Mutating a minibinder against a nucleotidyltransferase domain

The surface this binder covers is a helix on the target, studded with aromatic, aliphatic and charged side chains, together with neighboring loops and a little strand. The target is a nucleotidyltransferase domain-containing protein from Eubacteriales, and the binder is a helical protein of 89 residues.

Target sequence: MKNSQLENKLREFINGVDREYPIELAYLFGSYARGTENSQSDIDIALLFQNQYTKYEELIIRGQIIDKGLSVFSRPIDLVSLNSAPPLLKYEIIGDSLILKDSKTRSSFESLAIREYFDFQYYSRIYNEAVISRIRNDDYFAKKVE

Starting binder: SDDDDEGLTAEERVAKYKKILRRHLERAARLEKAAEAGDEEAEEEYEEAKEEAKKAIRRMLRRAARLGDDPRLLKMLVKELRDAYAALL

This is the structural model for those sequences.
Amino acid sequence: MKNSQLENKLREFINGVDREYPIELAYLFGSYARGTENSQSDIDIALLFQNQYTKYEELIIRGQIIDKGLSVFSRPIDLVSLNSAPPLLKYEIIGDSLILKDSKTRSSFESLAIREYFDFQYYSRIYNEAVISRIRNDDYFAKKVE
Amino acid sequence: SDDDDEGLTAEERVAKYKKILRRHLERAARLEKAAEAGDEEAEEEYEEAKEEAKKAIRRMLRRAARLGDDPRLLKMLVKELRDAYAALL
Repeated sequence: MKNSQLENKLREFINGVDREYPIELAYLFGSYARGTENSQSDIDIALLFQNQYTKYEELIIRGQIIDKGLSVFSRPIDLVSLNSAPPLLKYEIIGDSLILKDSKTRSSFESLAIREYFDFQYYSRIYNEAVISRIRNDDYFAKKVE
Repeated sequence: SDDDDEGLTAEERVAKYKKILRRHLERAARLEKAAEAGDEEAEEEYEEAKEEAKKAIRRMLRRAARLGDDPRLLKMLVKELRDAYAALL
């Protein structure tokens, strides 16, 4: 049973990060959230920052947070920025996670992430079906002469 | 001193490489903002800074692969270096 001591330590860590880089939402996900972690597992954390950062700034901030985590935990931290994460990843995280820092915007954020994922799945399916239909039609048409 | 990498622990070497990476990313960030604001000289400097950063990252990746350091620290460093390289493309 992985436990309230780890969660409390993670919340303290997130509060420290929040003072320097304001955080809207924080999630624990992956094996530690599911309780299936082993001796090789990283601690998977996802953050939604309040500020907009450029791609270089996100990389710098991510590296700093990872460095601080290395000094605090016996495990490496793997960090995801929800501000720039693709729809599939956001959907997977919000569906299989524990909240470390909550806010009034959580419901709106999660609803949008779910809608983005379904929109992506719908258009991907239509595109794949159109491509498959063209391949099938071309094959059928080309083989009539033999 | 003369053999900086040889005299360093794995943790010290990783910290050195991450500091180098951070300096490159900070320079790229400043030059990108200046170029977006219309500074024509910054646009040329930005492209040069990206090329310098990519060269430094390639050198660090080659050295990291040869160090045989703590696998978890190495994995973390390599991931950060590769993500930064992709952002510079």

Every structure and binding outcome here is predicted by computation, not measured. Each round mutates the best binder so far, called the reference, and is judged against it.

Round 1. Should we expect mutating Arg72 to Thr and Met76 to Tyr to boost binding? Result: No, a decline is predicted. In binder helix 4, Thr72 stays against target Pro76 but loses arginine's hydrogen bond to the backbone of target Ser39. Tyr76 gives up methionine's packing with target Ile66 and Pro76 and only grazes Ile77. Either loss could be responsible.

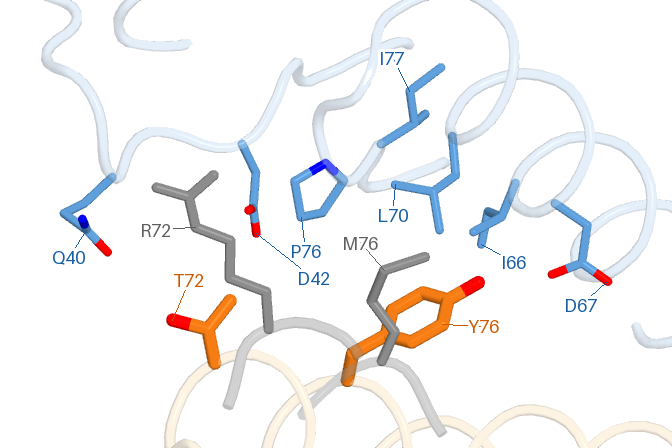
Arg72 to Thr and Met76 to Tyr near target Gln40, Ile66, Pro76 and Ile77, with old side chains gray, new ones orange and target residues blue. Here and below, any dashes link polar atoms that lie close in one sampled model; the description keeps to bonds found in a majority of the models.

Round 2. Is the variant with Lys75 to Val and Lys79 to His predicted to be the better binder? Result: No, predicted far worse. In the reference, these helix 4 lysines form a salt bridge with target Asp42 and rest against target Asp78, respectively. The variant cannot be placed reliably, perhaps because this acidic patch needs a positive partner.

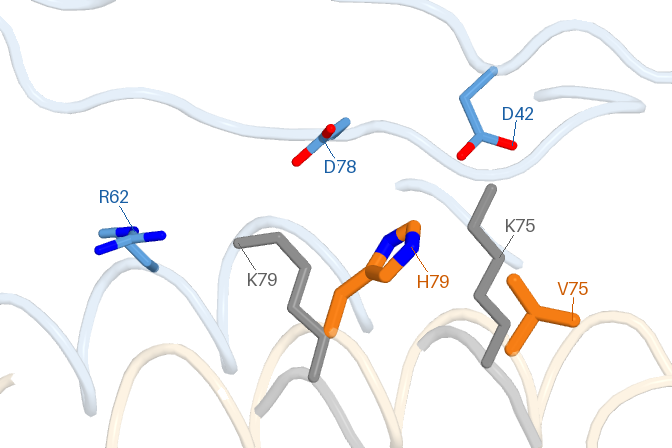
Lys75 to Val and Lys79 to His near target Asp42, Arg62 and Asp78.

Round 3. Would you say Ala87 to Tyr improves on the reference? Result: No, a large step backward is predicted. Ala87, near the end of helix 4, hydrogen-bonds through its backbone to target Lys55. With tyrosine, no dependable complex emerges, possibly because the ring crowds this close approach.

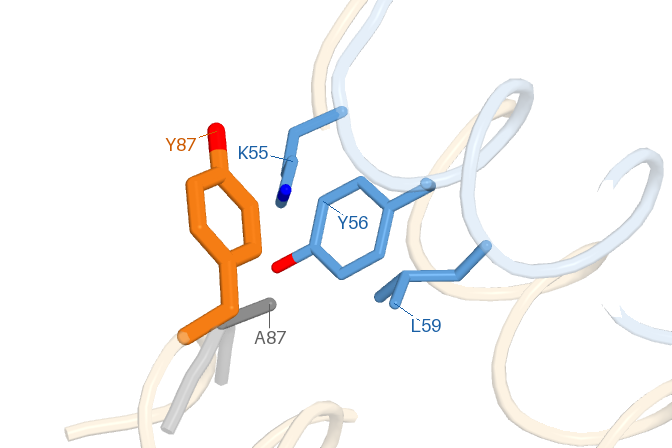
Ala87 to Tyr near target Lys55, Tyr56 and Leu59.

Round 4. Should we expect Leu67 to Phe to strengthen binding? Result: Yes, a boost is predicted, and this becomes the reference. Neither side chain at this binder loop position keeps contact with the target. Binder Lys18 gains a hydrogen bond to the backbone of target Gly63, but any effect of the phenylalanine is presumably indirect.

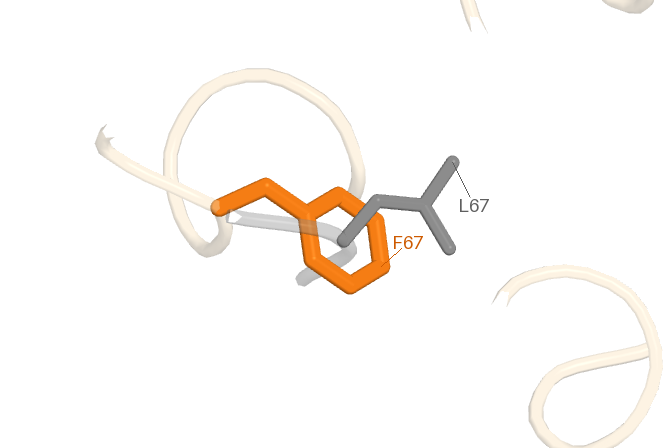
Leu67 to Phe, with no target residue close enough to draw.

Round 5. Is the variant with Glu80 to Asp and Leu88 to Asp predicted to bind better? Result: No, predicted far worse. On helix 4 of the reference, Glu80 lies against target Ile66 and Leu88 against target Tyr56. The variant finds no trustworthy position. Short, charged aspartates plausibly suit these nonpolar partners poorly, though their effects cannot be separated.

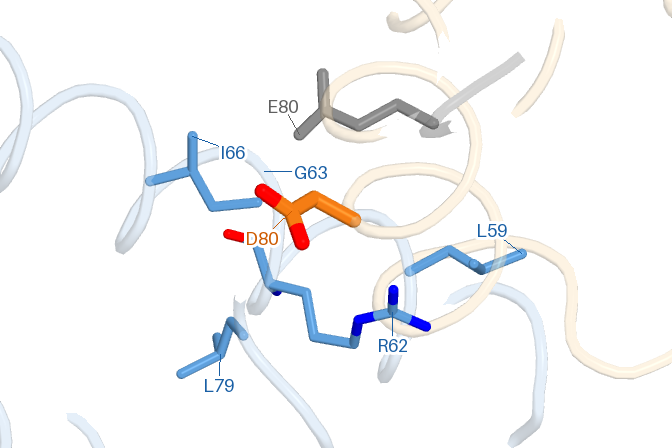
Glu80 to Asp, laid onto the earlier design's pose, near target Leu59, Arg62 and Ile66.

Round 6. Can you tell whether Lys19 to Arg with Ala65 to Arg improves on the reference? Result: Yes, an improvement is predicted, and both carry forward. These positions, in helices 2 and 3, make no lasting target contact before or after. The hydrogen bond from binder Lys18 to target Gly63 disappears, as does packing of binder Leu73 with target Leu70, so the contacts do not explain the gain.

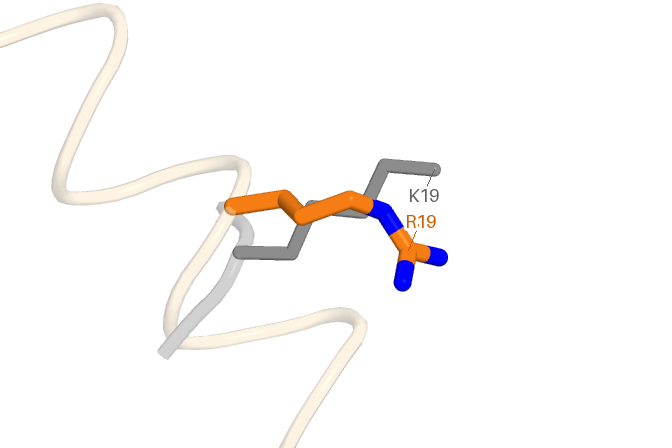
Lys19 to Arg, with no target residue within drawing range.

Round 7. Should we expect Tyr46 to Leu and Met76 to Lys to boost binding? Result: No, a steep decline is predicted. Tyr46, in helix 3, both hydrogen-bonds to and presses against target Tyr56, and leucine does neither. Lys76 trades target Ile66 for Pro76 and a salt bridge with Asp42, while binder Ala29 and Arg72 lose contacts. The new bridge apparently cannot cover these losses.

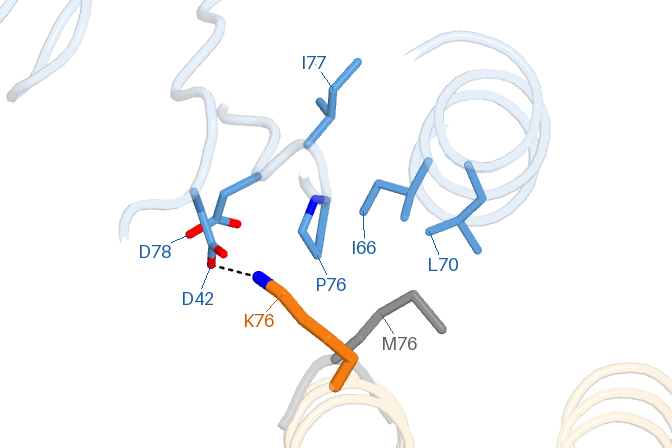
Met76 to Lys near target Asp42, Ile66 and Pro76.

Round 8. Is the variant with Glu80 to Arg and Ala87 to Pro predicted to be the better binder? Result: No, predicted far worse. In the reference, Glu80 brushes target Gly63 and Ile66, and Ala87 holds target Lys55. The variant's placement is uncertain. Proline might distort the helix end that makes this backbone bond, but the arginine could also be at fault.

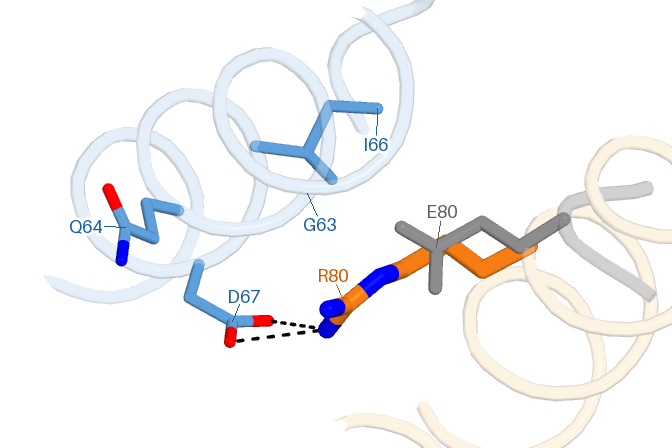
Glu80 to Arg near target Gly63, Gln64, Ile66 and Asp67.

Round 9. Would you call Glu26 to Arg an improvement on the reference? Result: No, the prediction is a large step backward. Glu26, in helix 2, only skims target Ile60, yet with arginine no convincing complex forms. So light a contact does not explain so large a drop.

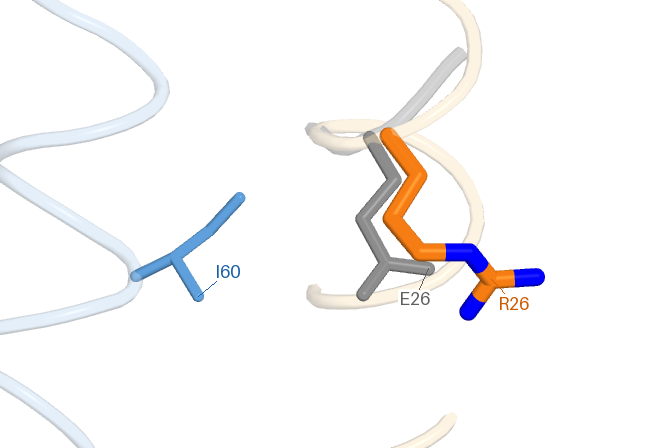
Glu26 to Arg, laid onto the earlier design's pose, near target Ile60.

Round 10. Should we expect Asp83 to Arg to help binding? Result: No, a decline is predicted. Asp83, in helix 4, forms a salt bridge with target Arg62. Arginine still touches that residue but sets positive against positive, and binder Met76 slips off target Ile66. Repulsion is a likely cause.

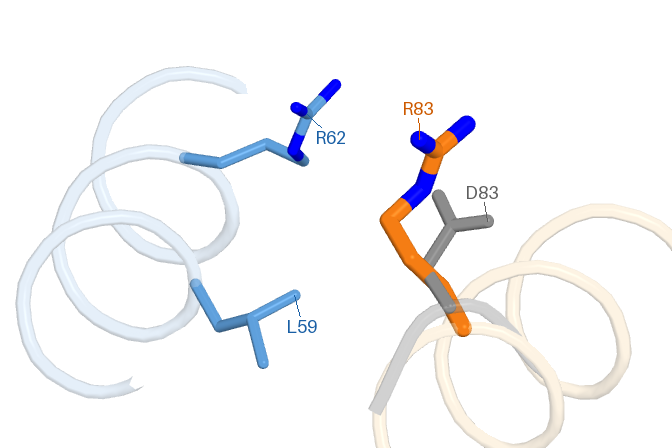
Asp83 to Arg near target Leu59 and Arg62.

Round 11. Is the Lys33 to Ala variant predicted to bind better? Result: No, predicted comparable, so the reference stands. Alanine removes a salt bridge from helix 2 to target Glu57. That pair seems to contribute little, as is common when water competes for both charges.

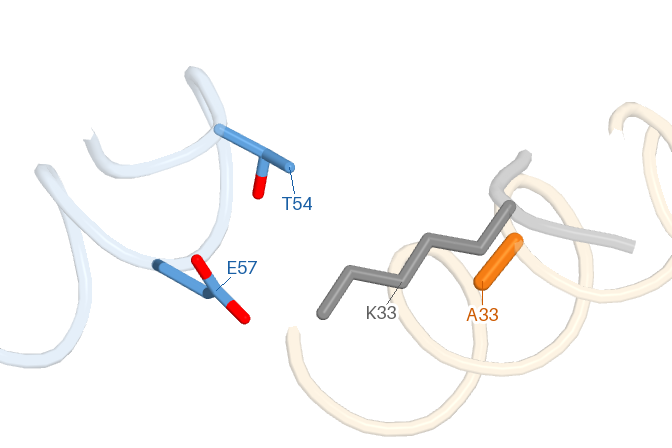
Lys33 to Ala near target Thr54 and Glu57.

Round 12. Would you say Ala28 to Leu with Ala29 to Asn improves on the reference? Result: Yes, an improvement is predicted, and both join the reference. The two helix 2 alanines already touch target Tyr56. Their replacements keep that contact, leucine offering more nonpolar surface, while the asparagine adds hydrogen bonds to target Thr54 and Glu57. The pair seems to match both the ring and its polar neighbors, though neither mutation is tested alone.

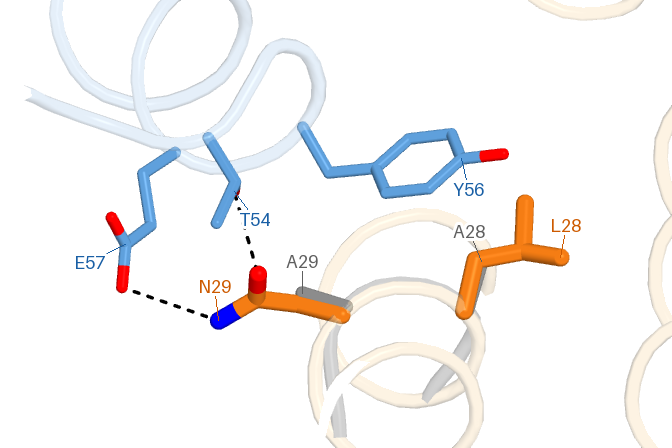
Ala28 to Leu and Ala29 to Asn near target Thr54, Tyr56 and Glu57.

Round 13. Should we expect Lys18 to Phe to boost binding? Result: No, little change is predicted, and Lys18 stays. This helix 2 position swaps a salt bridge with target Asp67 for packing against Ile66 and Asp67. Binder Leu25, Arg72 and Leu73 also pick up contacts, so added packing may offset the lost charge pair.

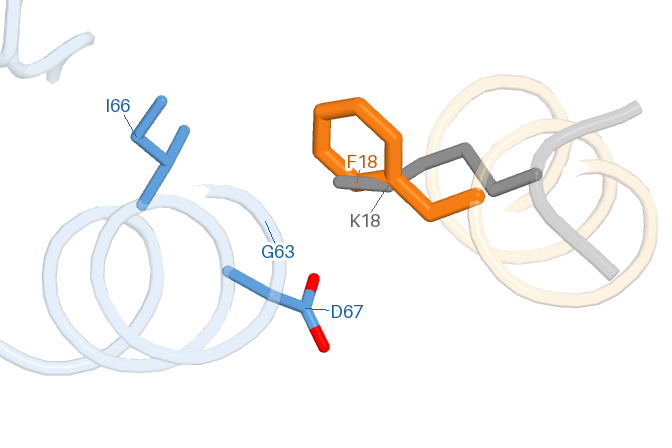
Lys18 to Phe near target Gly63, Ile66 and Asp67.

Round 14. Is the Glu32 to Ile variant predicted to be the better binder? Result: No, predicted far worse. Glu32, in helix 2, lies along target Tyr56, and with isoleucine the binder has no reliable placement. Perhaps this spot needs a flexible chain with a polar tip, which a branched, nonpolar residue cannot supply.

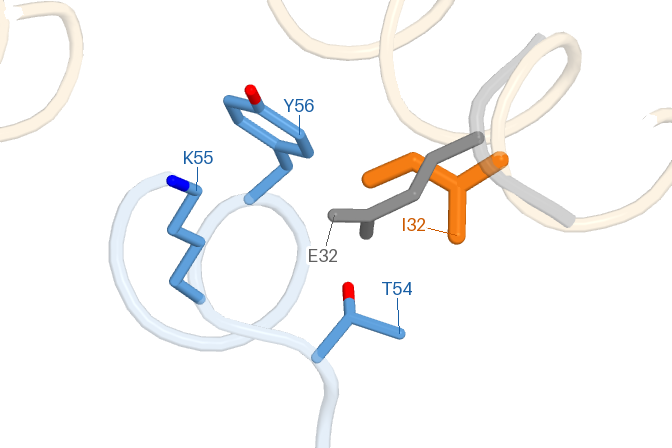
Glu32 to Ile, laid onto the earlier design's pose, near target Thr54, Lys55 and Tyr56.

Round 15. Can you tell whether Leu25 to Trp with Glu26 to Met improves on the reference? Result: No, a large step backward is predicted. Trp25 keeps leucine's contacts with target Leu59 and Ile60 and reaches Tyr56, while position 26 still just skims Ile60. Binder Asn29 loses its hydrogen bond to target Glu57. The bulky ring may unsettle helix 2, although the methionine cannot be cleared.

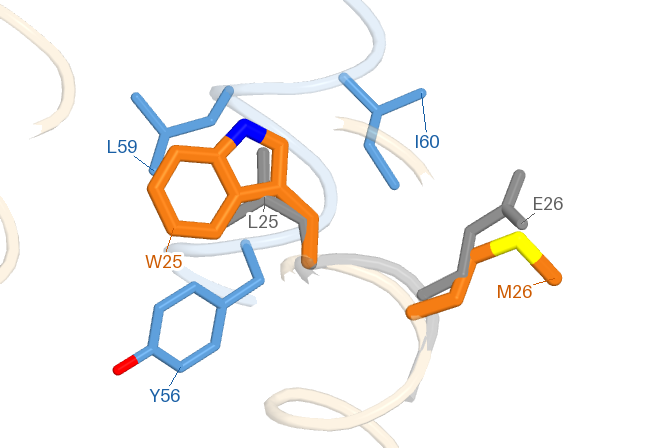
Leu25 to Trp and Glu26 to Met near target Tyr56, Leu59 and Ile60.

Round 16. Should we expect Arg72 to Ser to strengthen binding? Result: No, about the same binding is predicted, and the reference is kept. Arg72 now hydrogen-bonds to the backbone of target Ser39 and Ser74 but sits close to the like charge of target Arg75. Serine retains only the contact with target Pro76, so lost bonds and relieved repulsion may cancel.

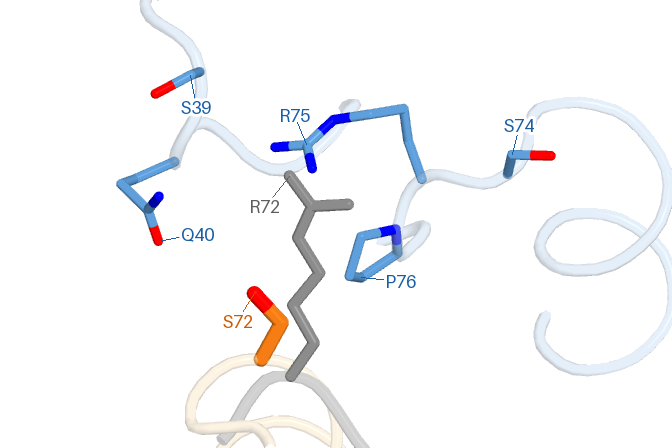
Arg72 to Ser near target Ser39, Ser74, Arg75 and Pro76.

Round 17. Is the Arg72 to Met variant predicted to bind better? Result: No, predicted comparable, so Arg72 remains. Methionine likewise touches only target Pro76. This tolerance hints that Tyr76 was the costlier mutation in round 1, though that round used a different reference.

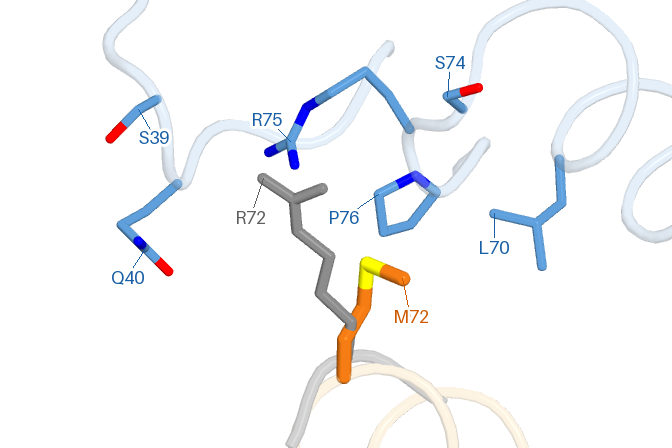
Arg72 to Met near target Ser39, Ser74, Arg75 and Pro76.

Round 18. Would you call Ala87 to Asp an improvement on the reference? Result: No, a step backward is predicted. The backbone bond to target Lys55 survives, but the carboxylate's side chain now meets nonpolar target Leu59, probably an unfavorable setting for a charge. Taken with tyrosine, this suggests a preference for something small and neutral.

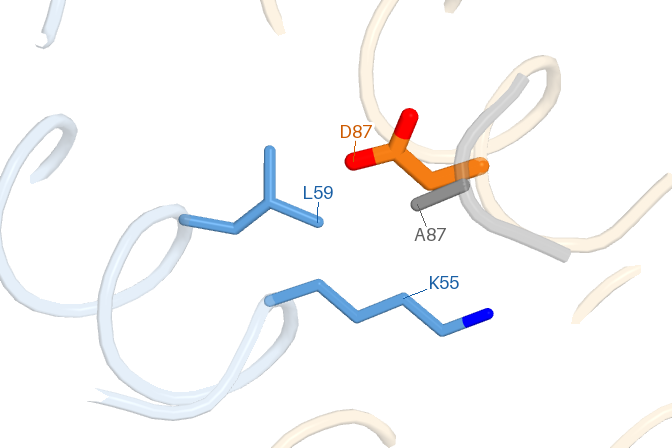
Ala87 to Asp near target Lys55 and Leu59.

Round 19. Should we expect Glu26 to Lys and Asp83 to Pro to boost binding? Result: No, little change is predicted, and neither is kept. Lys26 still grazes target Ile60, and Pro83 loses the salt bridge to target Arg62. New bridges, from binder Arg22 to target Asp67 and binder Lys79 to target Asp42, may compensate. Positive charge alone therefore seems not to explain round 9, nor the lost bridge round 10.

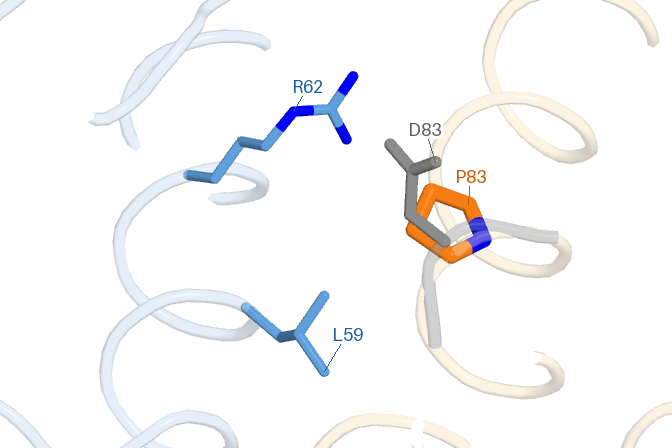
Asp83 to Pro near target Leu59 and Arg62.

The best design is the reference from round 12, predicted to bind far better than the start, with a confidently modelled interface. It carries Lys19 to Arg, Ala28 to Leu, Ala29 to Asn, Ala65 to Arg and Leu67 to Phe.

Final binder: SDDDDEGLTAEERVAKYKRILRRHLERLNRLEKAAEAGDEEAEEEYEEAKEEAKKAIRRMLRRARRFGDDPRLLKMLVKELRDAYAALL

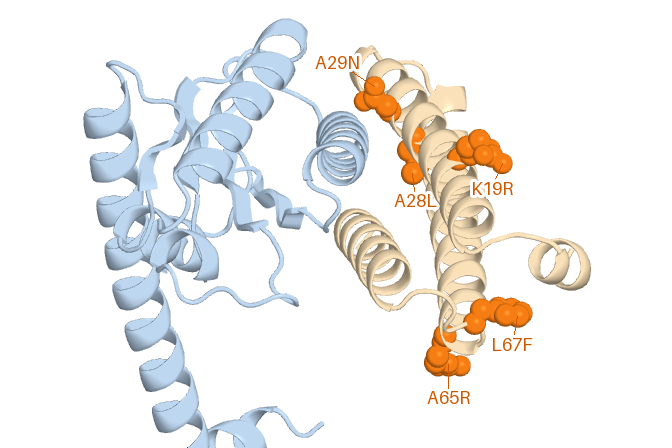
The whole final complex, target pale blue and binder pale orange, with side chains that differ from the start as orange spheres.

So what does this target want? The predictions favor surrounding target Tyr56 with binder Leu28, Asn29, Glu32, Tyr46 and Leu88, with Asn29 also hydrogen-bonding to target Thr54 and Glu57. They favor moderately sized nonpolar side chains along the target helix, with binder Leu25 against Leu59 and Ile60 and binder Met76 near Ile66 or Leu70. They also favor keeping binder Lys75 and Lys79 by target Asp42 and Asp78, and a small, neutral Ala87 by target Lys55. Several of these preferences rest on paired mutations.

Binder positions 18, 33 and 72 appear forgiving, and Phe67, Arg19 and Arg65 accompany predicted gains without steadily touching the target. The predictions argue against Arg26, Ile32, an arginine at 83 facing target Arg62, and bulk or charge at 87.